A tryptophan on a helix of the target, a MATH domain-containing protein, marked the site, with an acidic helical stretch to one side. The binder was a 91-residue minibinder. All structures and binding effects described here were predicted by computation, and none was measured.

Target sequence: MMHLKSIYDSDDEIVDVNGFQVPSSQVKWMRRIFERHTNTASDFRPKKQQLKKAYIDVLLDIIGMLCRSPLELNDEELDEVDNTIFDLEDVGFKLDWLKMKLWNVYVKKKQAQESSARIRELQEEVQKQKLVLSYFENELKNEKDMTMATRAPLDFNDVV

Starting binder: MESEEEKEREERELSRELEELERRLEEGKRGGVEIVNEADAEAIKRLLRRLRKLFRKMSRAGVPVDREKLKRLSDLYEYFADLLEEYYEEN

Here is the predicted structure of the unmutated complex.
């Protein structure tokens, strides 16, 4: 038998994850972060729970930005993420693992730029070669036309 | 013409900055730099942040970086990021 009041209270329920009092909606991400990156908050200095909550909300927000579609983030959004990580480290978060993900995004964006430039270069070369091919096709046609003309029957007036 | 000259100047400046930063990181790696205190860690953090900001600027400006340089820079970044992680695990 399920308690309906229990279900409603779970939306407002506060759970302690590694010293952070977070709503149940954040528990899964919070536990995953500290499972994978155990020392993320080992030197985190703020003690007041309201302040701790504000900082962890900011951390979860930038993780969410990177999760949605990292290659779709523009330069301003990436700069915001970078600056926010720096601010979070100023209060004791250890976020080198997140900076590595951010670095990989920068590298992937640069690789995509380089690939796009290479594709454009190849497209231009293909067009150039098509023109060269067309030139030789015309030369071949002209030679064939001249050969057909030399085989044309002579006019009676040219023979006699 | 003025726009092409300004773009070329910016490209040269950003590429020069990248090569200087790469050289500093390569010299540190080759020299076996260790992080023994917070000042060392902060210096490395600043260099890695400069590299990230530089990549953003180069991406925005369309400055080319070939694949070999991208790989070398990535390896350098990871090397120093690992040093930072090791330091903070001990401290």

In the starting model, binder helices 2 and 3 flanked that tryptophan, target Trp103, and helix 2 also faced target Asp75, Glu76, Asp79 and Asp82. Each round mutated the current lead, the best binder so far, and was judged against it.

## Round 1: positions 51 and 77

The mutations p.Leu51Tyr + p.Tyr77Ile replaced binder residues lying against target Trp103, with the tyrosine also reaching target Met100. The pair was computed to be strongly unfavorable and was dropped. Both replacements still met the tryptophan, but binder Ile77 missed the methionine. Losing a broad aromatic surface may have mattered, as may the added bulk at 51.

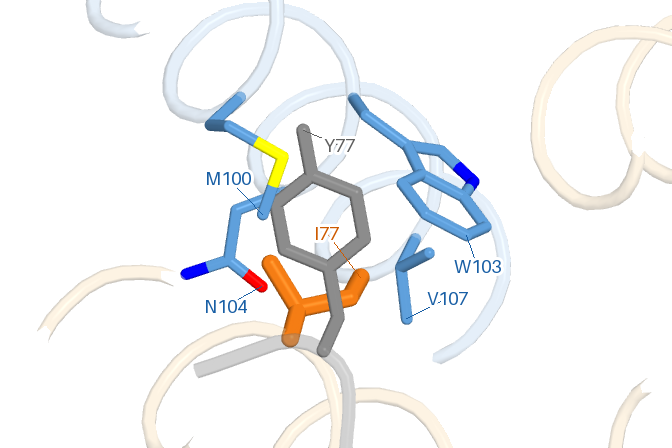
p.Tyr77Ile near target Met100 and Trp103, with the old binder laid onto the new pose, the old side chain gray, the new one orange and target residues blue. In every panel, a dashed line is a polar contact in that particular model; the description keeps to bonds found in a majority of the models.

## Round 2: position 56

Before p.Arg56His, the arginine touched target Asp75 and Tyr106 and formed a salt bridge with target Asp79. The mutation was predicted to stabilize the complex and was kept. Histidine stayed against both aspartates and hydrogen-bonded to the target Asp75 backbone, while binder Ser59 gained a hydrogen bond to the same residue. These bonds plausibly outweighed the lost salt bridge.

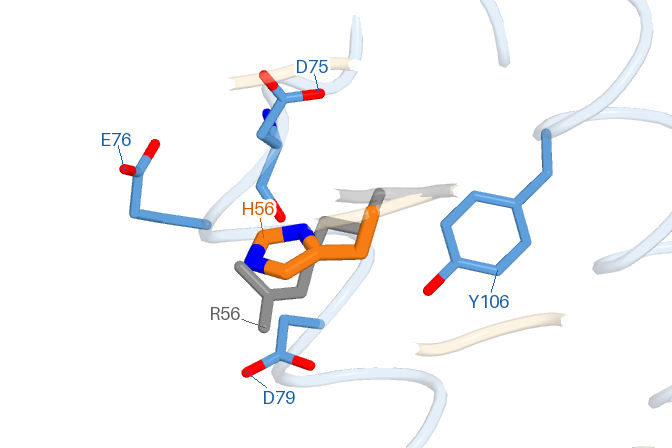
p.Arg56His beside target Asp75, Glu76, Asp79 and Tyr106.

## Round 3: positions 78, 84 and 85

In p.Glu78Lys + p.Leu84Val + p.Glu85Asp, the first residue had rested on target Met100, the second on target Asp96, and the third had grazed that aspartate. The set was predicted to destabilize the complex greatly and was discarded. Binder Lys78 kept its contact, but binder Val84 nearly lost its own. Binder Asp85 approached target Asp96, and binder Lys45 approached target Lys99, suggesting repulsion between like charges.

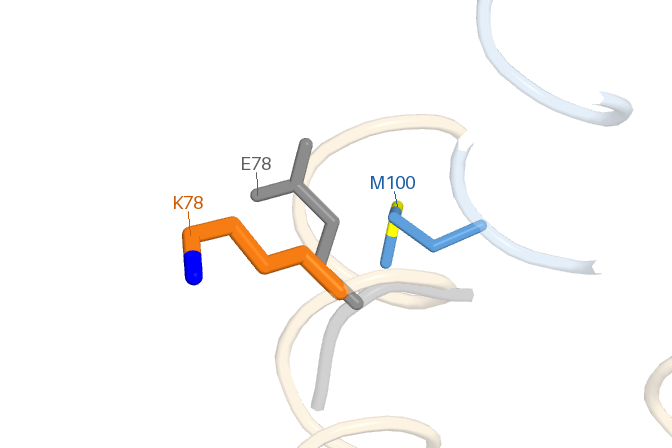
p.Glu78Lys beside target Met100.

## Round 4: positions 51 and 77

Next, p.Leu51Ala + p.Tyr77Trp revisited the leucine on target Trp103 and the tyrosine spanning target Met100 and Trp103. Computed to be highly unfavorable, the pair was rejected. The variant could not be placed reliably, so no contacts explain the result. Alanine may have covered too little, or tryptophan may have fitted poorly.

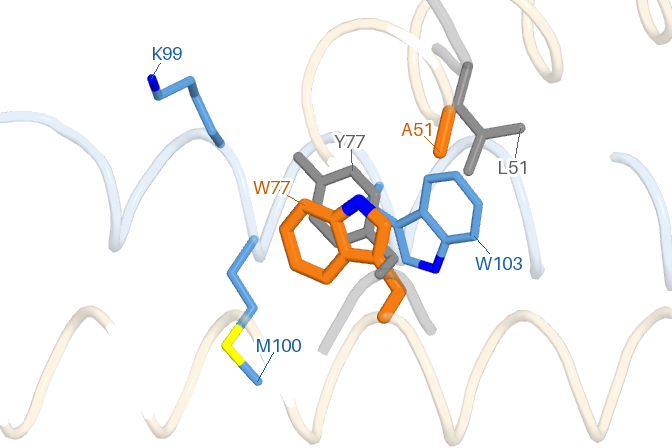
p.Leu51Ala + p.Tyr77Trp with target Lys99, Met100 and Trp103.

## Round 5: positions 52, 56 and 77

The set p.Arg52Val + p.His56Gln + p.Tyr77Asp replaced an arginine paired with target Asp82, the histidine at target Asp75 and Asp79, and the tyrosine on target Met100 and Trp103. It was predicted to destabilize the complex severely, and the current lead stood. No dependable binding geometry emerged. Removing a salt bridge and putting a carboxylate beside nonpolar side chains were both possible costs.

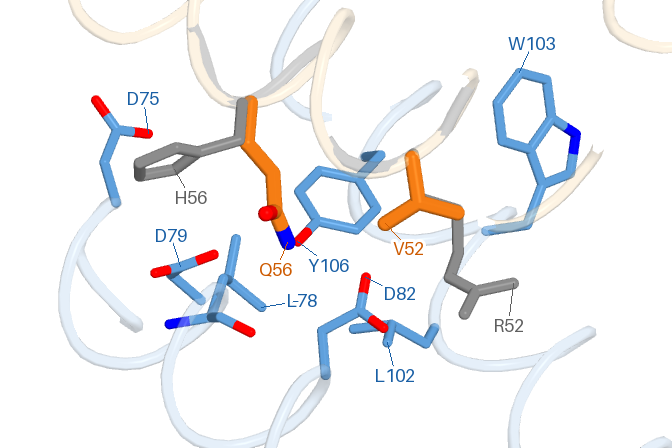
p.Arg52Val + p.His56Gln, laid onto the earlier design's pose, near target Asp75, Asp79, Asp82 and Tyr106.

## Round 6: positions 53, 65 and 73

With p.Lys53Arg + p.Val65Gly + p.Leu73Asn, the binder exchanged a lysine bonded to target Asp79 and Asn83, a loop valine at target Lys110 and Glu114, and a leucine skimming target Trp103. The result was computed to be very unfavorable and was set aside. Its placement was too uncertain to interpret, though glycine could have loosened the loop and asparagine removed nonpolar surface.

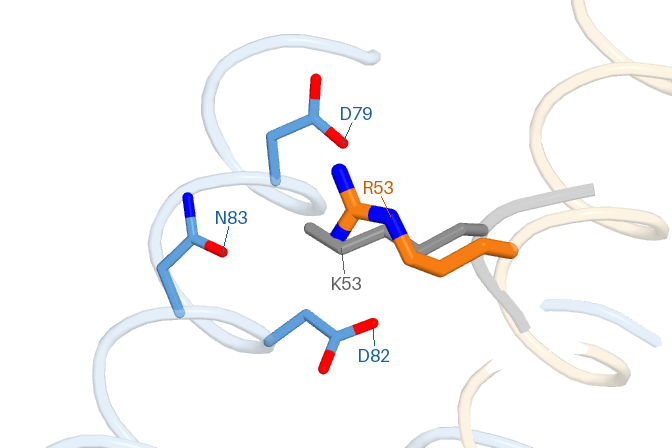
p.Lys53Arg near target Asp79, Asp82 and Asn83.

## Round 7: positions 52 and 78

Ahead of p.Arg52His + p.Glu78Arg, the arginine bridged to target Asp82 and lay along target Lys99, Leu102 and Tyr106, while the glutamate touched target Met100. The pair was predicted to destabilize the complex markedly and was not kept. Binder Arg78 still met the methionine, and binder His52 bonded to the target Lys99 backbone. However, the salt bridge vanished, as did bonds from binder Arg49, Lys53 and His56 to the acidic helix. The long arginine may have anchored that network.

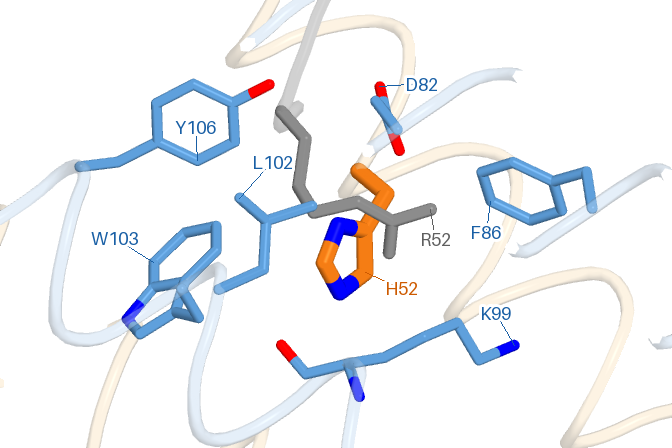
p.Arg52His among target Asp82, Lys99, Leu102 and Trp103.

## Round 8: positions 59 and 74

The serines replaced in p.Ser59Ile + p.Ser74Asp had made hydrogen bonds, the first to target Asp75 and Gln113, the second to target Trp103. This combination was computed to be favorable and became the current lead. Binder Ile59 nestled against target Tyr106, Lys109 and Lys110, with a backbone bond to target Gln113. Binder Asp74 preserved the tryptophan bond and reached target Val107. Added packing probably helped, although neither mutation was tested alone.

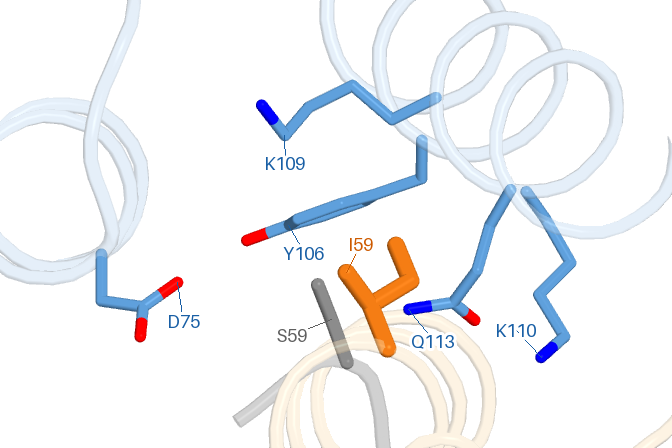
p.Ser59Ile with target Tyr106, Lys109, Lys110 and Gln113.

## Round 9: positions 73 and 89

The pair p.Leu73Val + p.Glu89Tyr altered residues in marginal contact with target Trp103 and Asn39, respectively. Predicted stability hardly moved, and neither was adopted. Binder Val73 settled against the tryptophan without evident benefit, while binder Tyr89 remained peripheral.

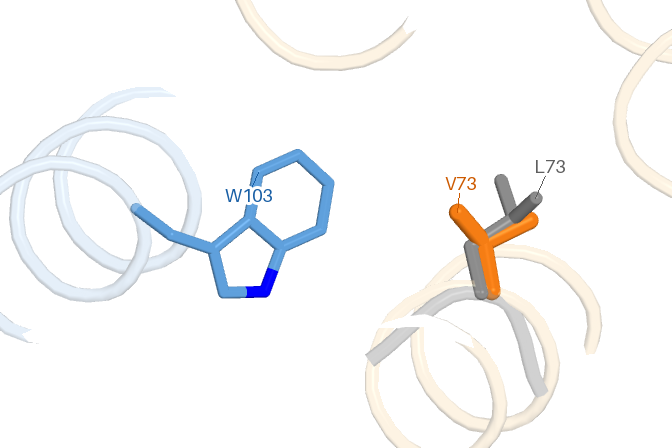
p.Leu73Val beside target Trp103.

## Round 10: positions 49 and 59

In p.Arg49Leu + p.Ile59Leu, the arginine had engaged target Asn83 and Phe86, and the isoleucine target Tyr106, Lys109, Lys110 and Gln113. The change was computed to be about neutral, leaving the current lead in place. Binder Leu49 made no lasting contact, and binder Leu59 lost only the tyrosine, to which binder His56 now hydrogen-bonded. Such rearrangements may have offset the losses.

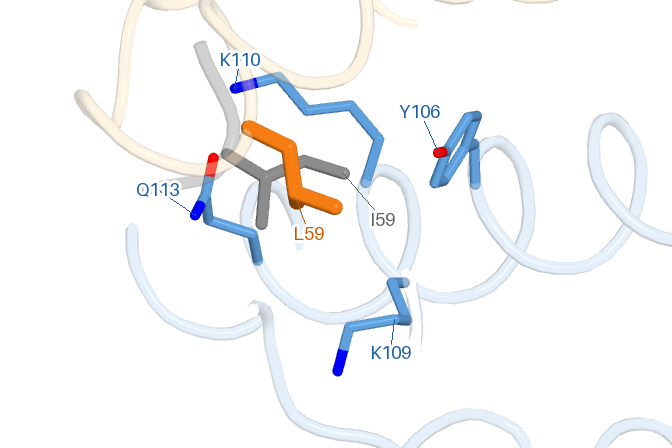
p.Ile59Leu near target Tyr106, Lys109, Lys110 and Gln113.

## Round 11: positions 58, 70 and 77

The mutations p.Met58Thr + p.Leu70Asn + p.Tyr77Gln replaced a methionine brushing target Lys110 and Gln113, a leucine against target Val107 and Gln111, and the tyrosine on target Met100 and Trp103. They were predicted to destabilize the complex and were dropped. Binder Thr58 made a backbone hydrogen bond to target Lys110, binder Asn70 bonded to target Glu114, and binder Gln77 kept the tyrosine's partners. The new polar bonds apparently did not repay the lost hydrophobic surface.

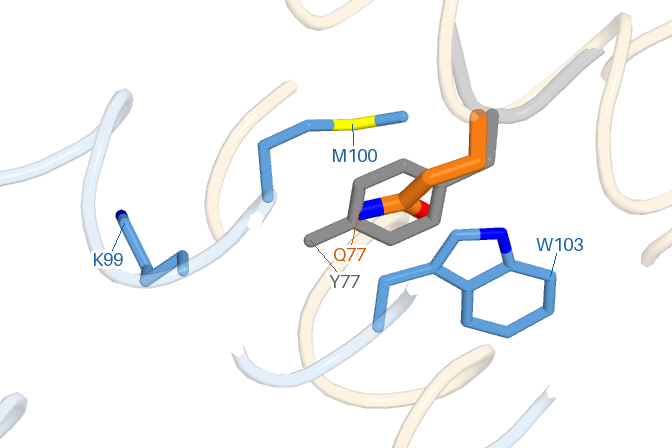
p.Tyr77Gln with target Lys99, Met100 and Trp103.

## Round 12: positions 58, 65 and 70

The set p.Met58Ile + p.Val65Leu + p.Leu70Ile changed the same methionine and leucine, near target Lys110 and Gln111 respectively, plus the loop valine at target Lys110 and Glu114. It was computed to be favorable, and all three were carried forward. Binder Ile58 stayed marginal, binder Leu65 retained the valine's contacts, and binder Ile70 traded target Val107 for Lys110. A better nonpolar fit is conceivable, but the contacts do not clearly explain the gain.

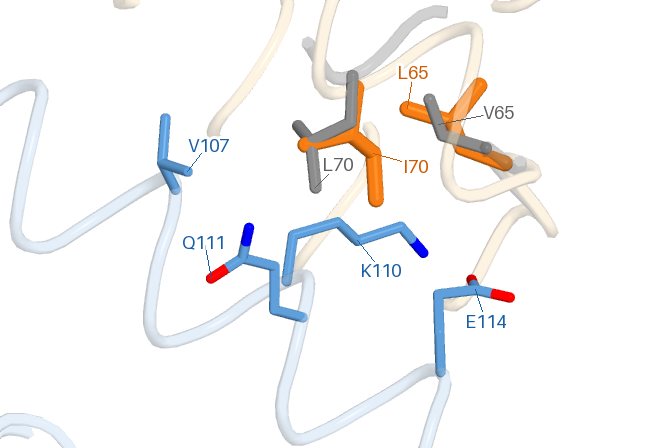
p.Val65Leu + p.Leu70Ile beside target Val107, Lys110, Gln111 and Glu114.

## Round 13: positions 49, 56 and 60

Before p.Arg49Asp + p.His56Arg + p.Arg60Lys, the first residue leaned on target Phe86, the second hydrogen-bonded to target Asp75 and Asp79, and the third paired with target Glu76 and Asp79. The complex was predicted to be about as stable, so the current lead stayed. Salt bridges joined binder Asp49 to target Lys99 and binder Arg56 to both aspartates, but binder Lys60 lost target Glu76. Gains and losses may have cancelled, so histidine's earlier advantage could depend on its neighbours.

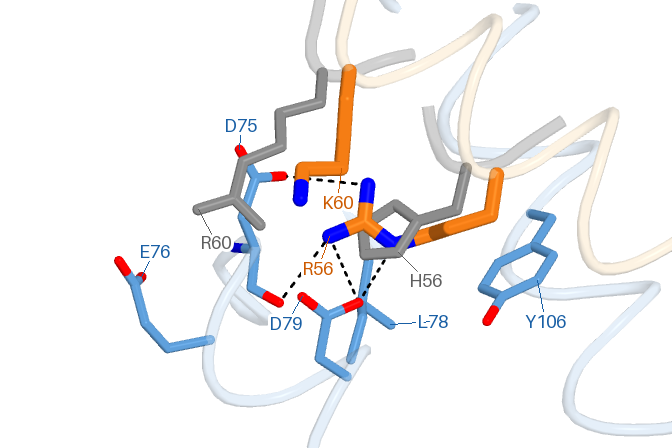
p.His56Arg + p.Arg60Lys near target Asp75, Glu76, Asp79 and Tyr106.

## Round 14: position 90

The charge reversal p.Glu90Arg involved a residue with no persistent target contact. It was computed to be essentially neutral and was not retained. Arginine found no partner either, which likely explains the indifference.

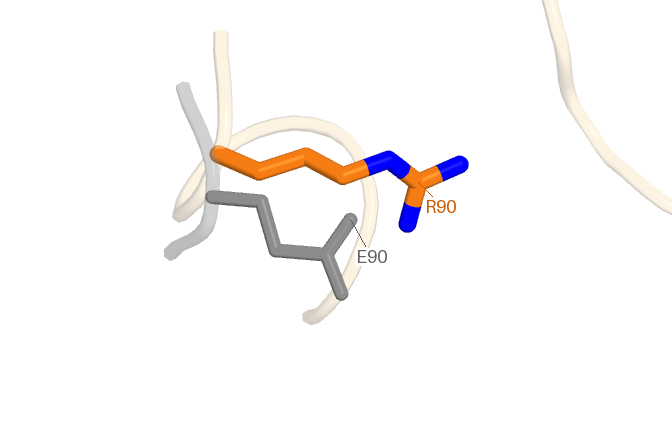
p.Glu90Arg, with no target residue near enough to draw.

## Round 15: position 63

The loop valine in p.Val63Ala had made a backbone hydrogen bond to target Lys110. Little change in stability was predicted, and valine stayed. Alanine kept the bond, consistent with a contact that needs no particular side chain.

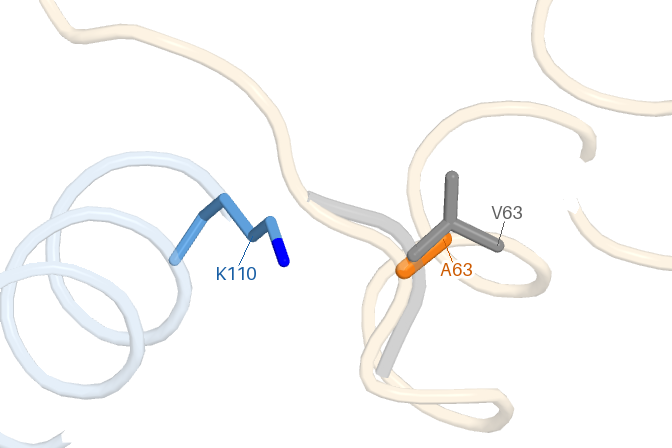
p.Val63Ala beside target Lys110.

## Round 16: positions 45 and 90

In p.Lys45Arg + p.Glu90Arg, the lysine had only grazed target Asp96 and Lys99, and the glutamate lacked a regular partner. Computed to be neither favorable nor unfavorable, the pair was left out. Both arginines remained similarly peripheral, probably too distant to matter.

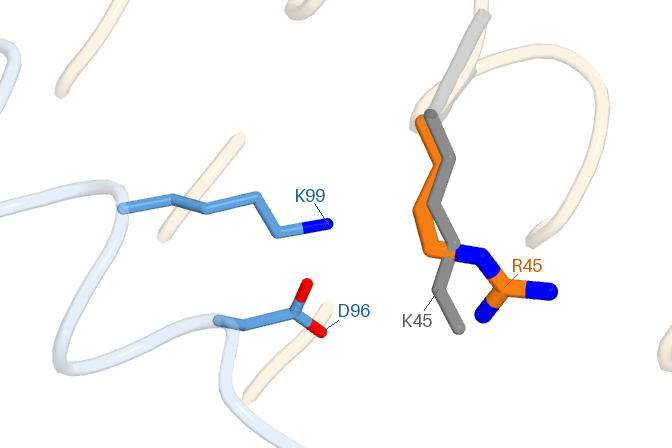
p.Lys45Arg near target Asp96 and Lys99.

## Round 17: position 45

On its own, p.Lys45Arg again replaced the lysine at the fringe of target Asp96 and Lys99. Predicted stability was much the same, and the current lead remained. This time arginine formed a salt bridge with the aspartate but also neared the target lysine, so attraction and repulsion may have balanced.

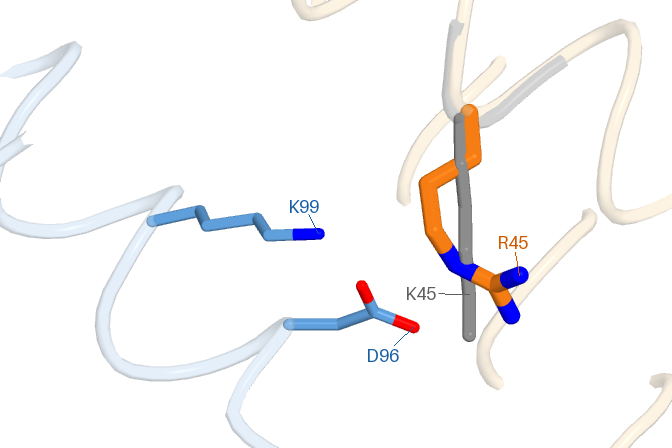
p.Lys45Arg with target Asp96 and Lys99.

## The best design and what the predictions favor

The round 12 design was the best overall, computed to be far more favorable than the start. It carried p.Arg56His + p.Met58Ile + p.Ser59Ile + p.Val65Leu + p.Leu70Ile + p.Ser74Asp, and its interface was modelled with confidence.

Final binder: MESEEEKEREERELSRELEELERRLEEGKRGGVEIVNEADAEAIKRLLRRLRKLFHKIIRAGVPLDREKIKRLDDLYEYFADLLEEYYEEN

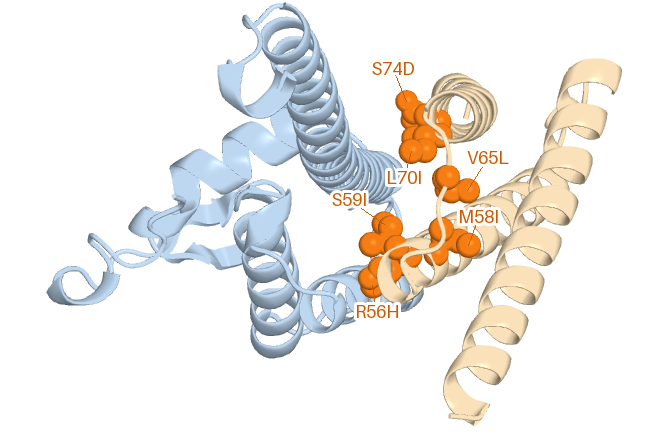
The final complex, with the target pale blue, the binder pale orange and side chains that differ from the start as orange spheres.

Around target Trp103, the predictions favor a hydrophobic cradle of binder Leu51, Phe55, Leu73 and Tyr77, with a hydrogen-bond acceptor such as aspartate at 74. Every variant replacing binder Tyr77 fared worse, although each carried other mutations. Along target Tyr106 to Gln111, they favor aliphatic side chains at binder 59, 65 and 70, supported by backbone hydrogen bonds from the loop.

Facing the acidic helix, they favor cations and hydrogen-bond donors: binder Arg52 for target Asp82, binder His56 for target Asp75 and Asp79, and a basic residue at binder 60. Binder positions 45, 49, 63, 89 and 90 appeared tolerant. With the caution that the losing mutations all came in groups, the predictions argue against shortening binder Arg52, crowding like charges near target Asp96 and Lys99, putting glycine at binder 65, or trading the main hydrophobic contacts for polar ones.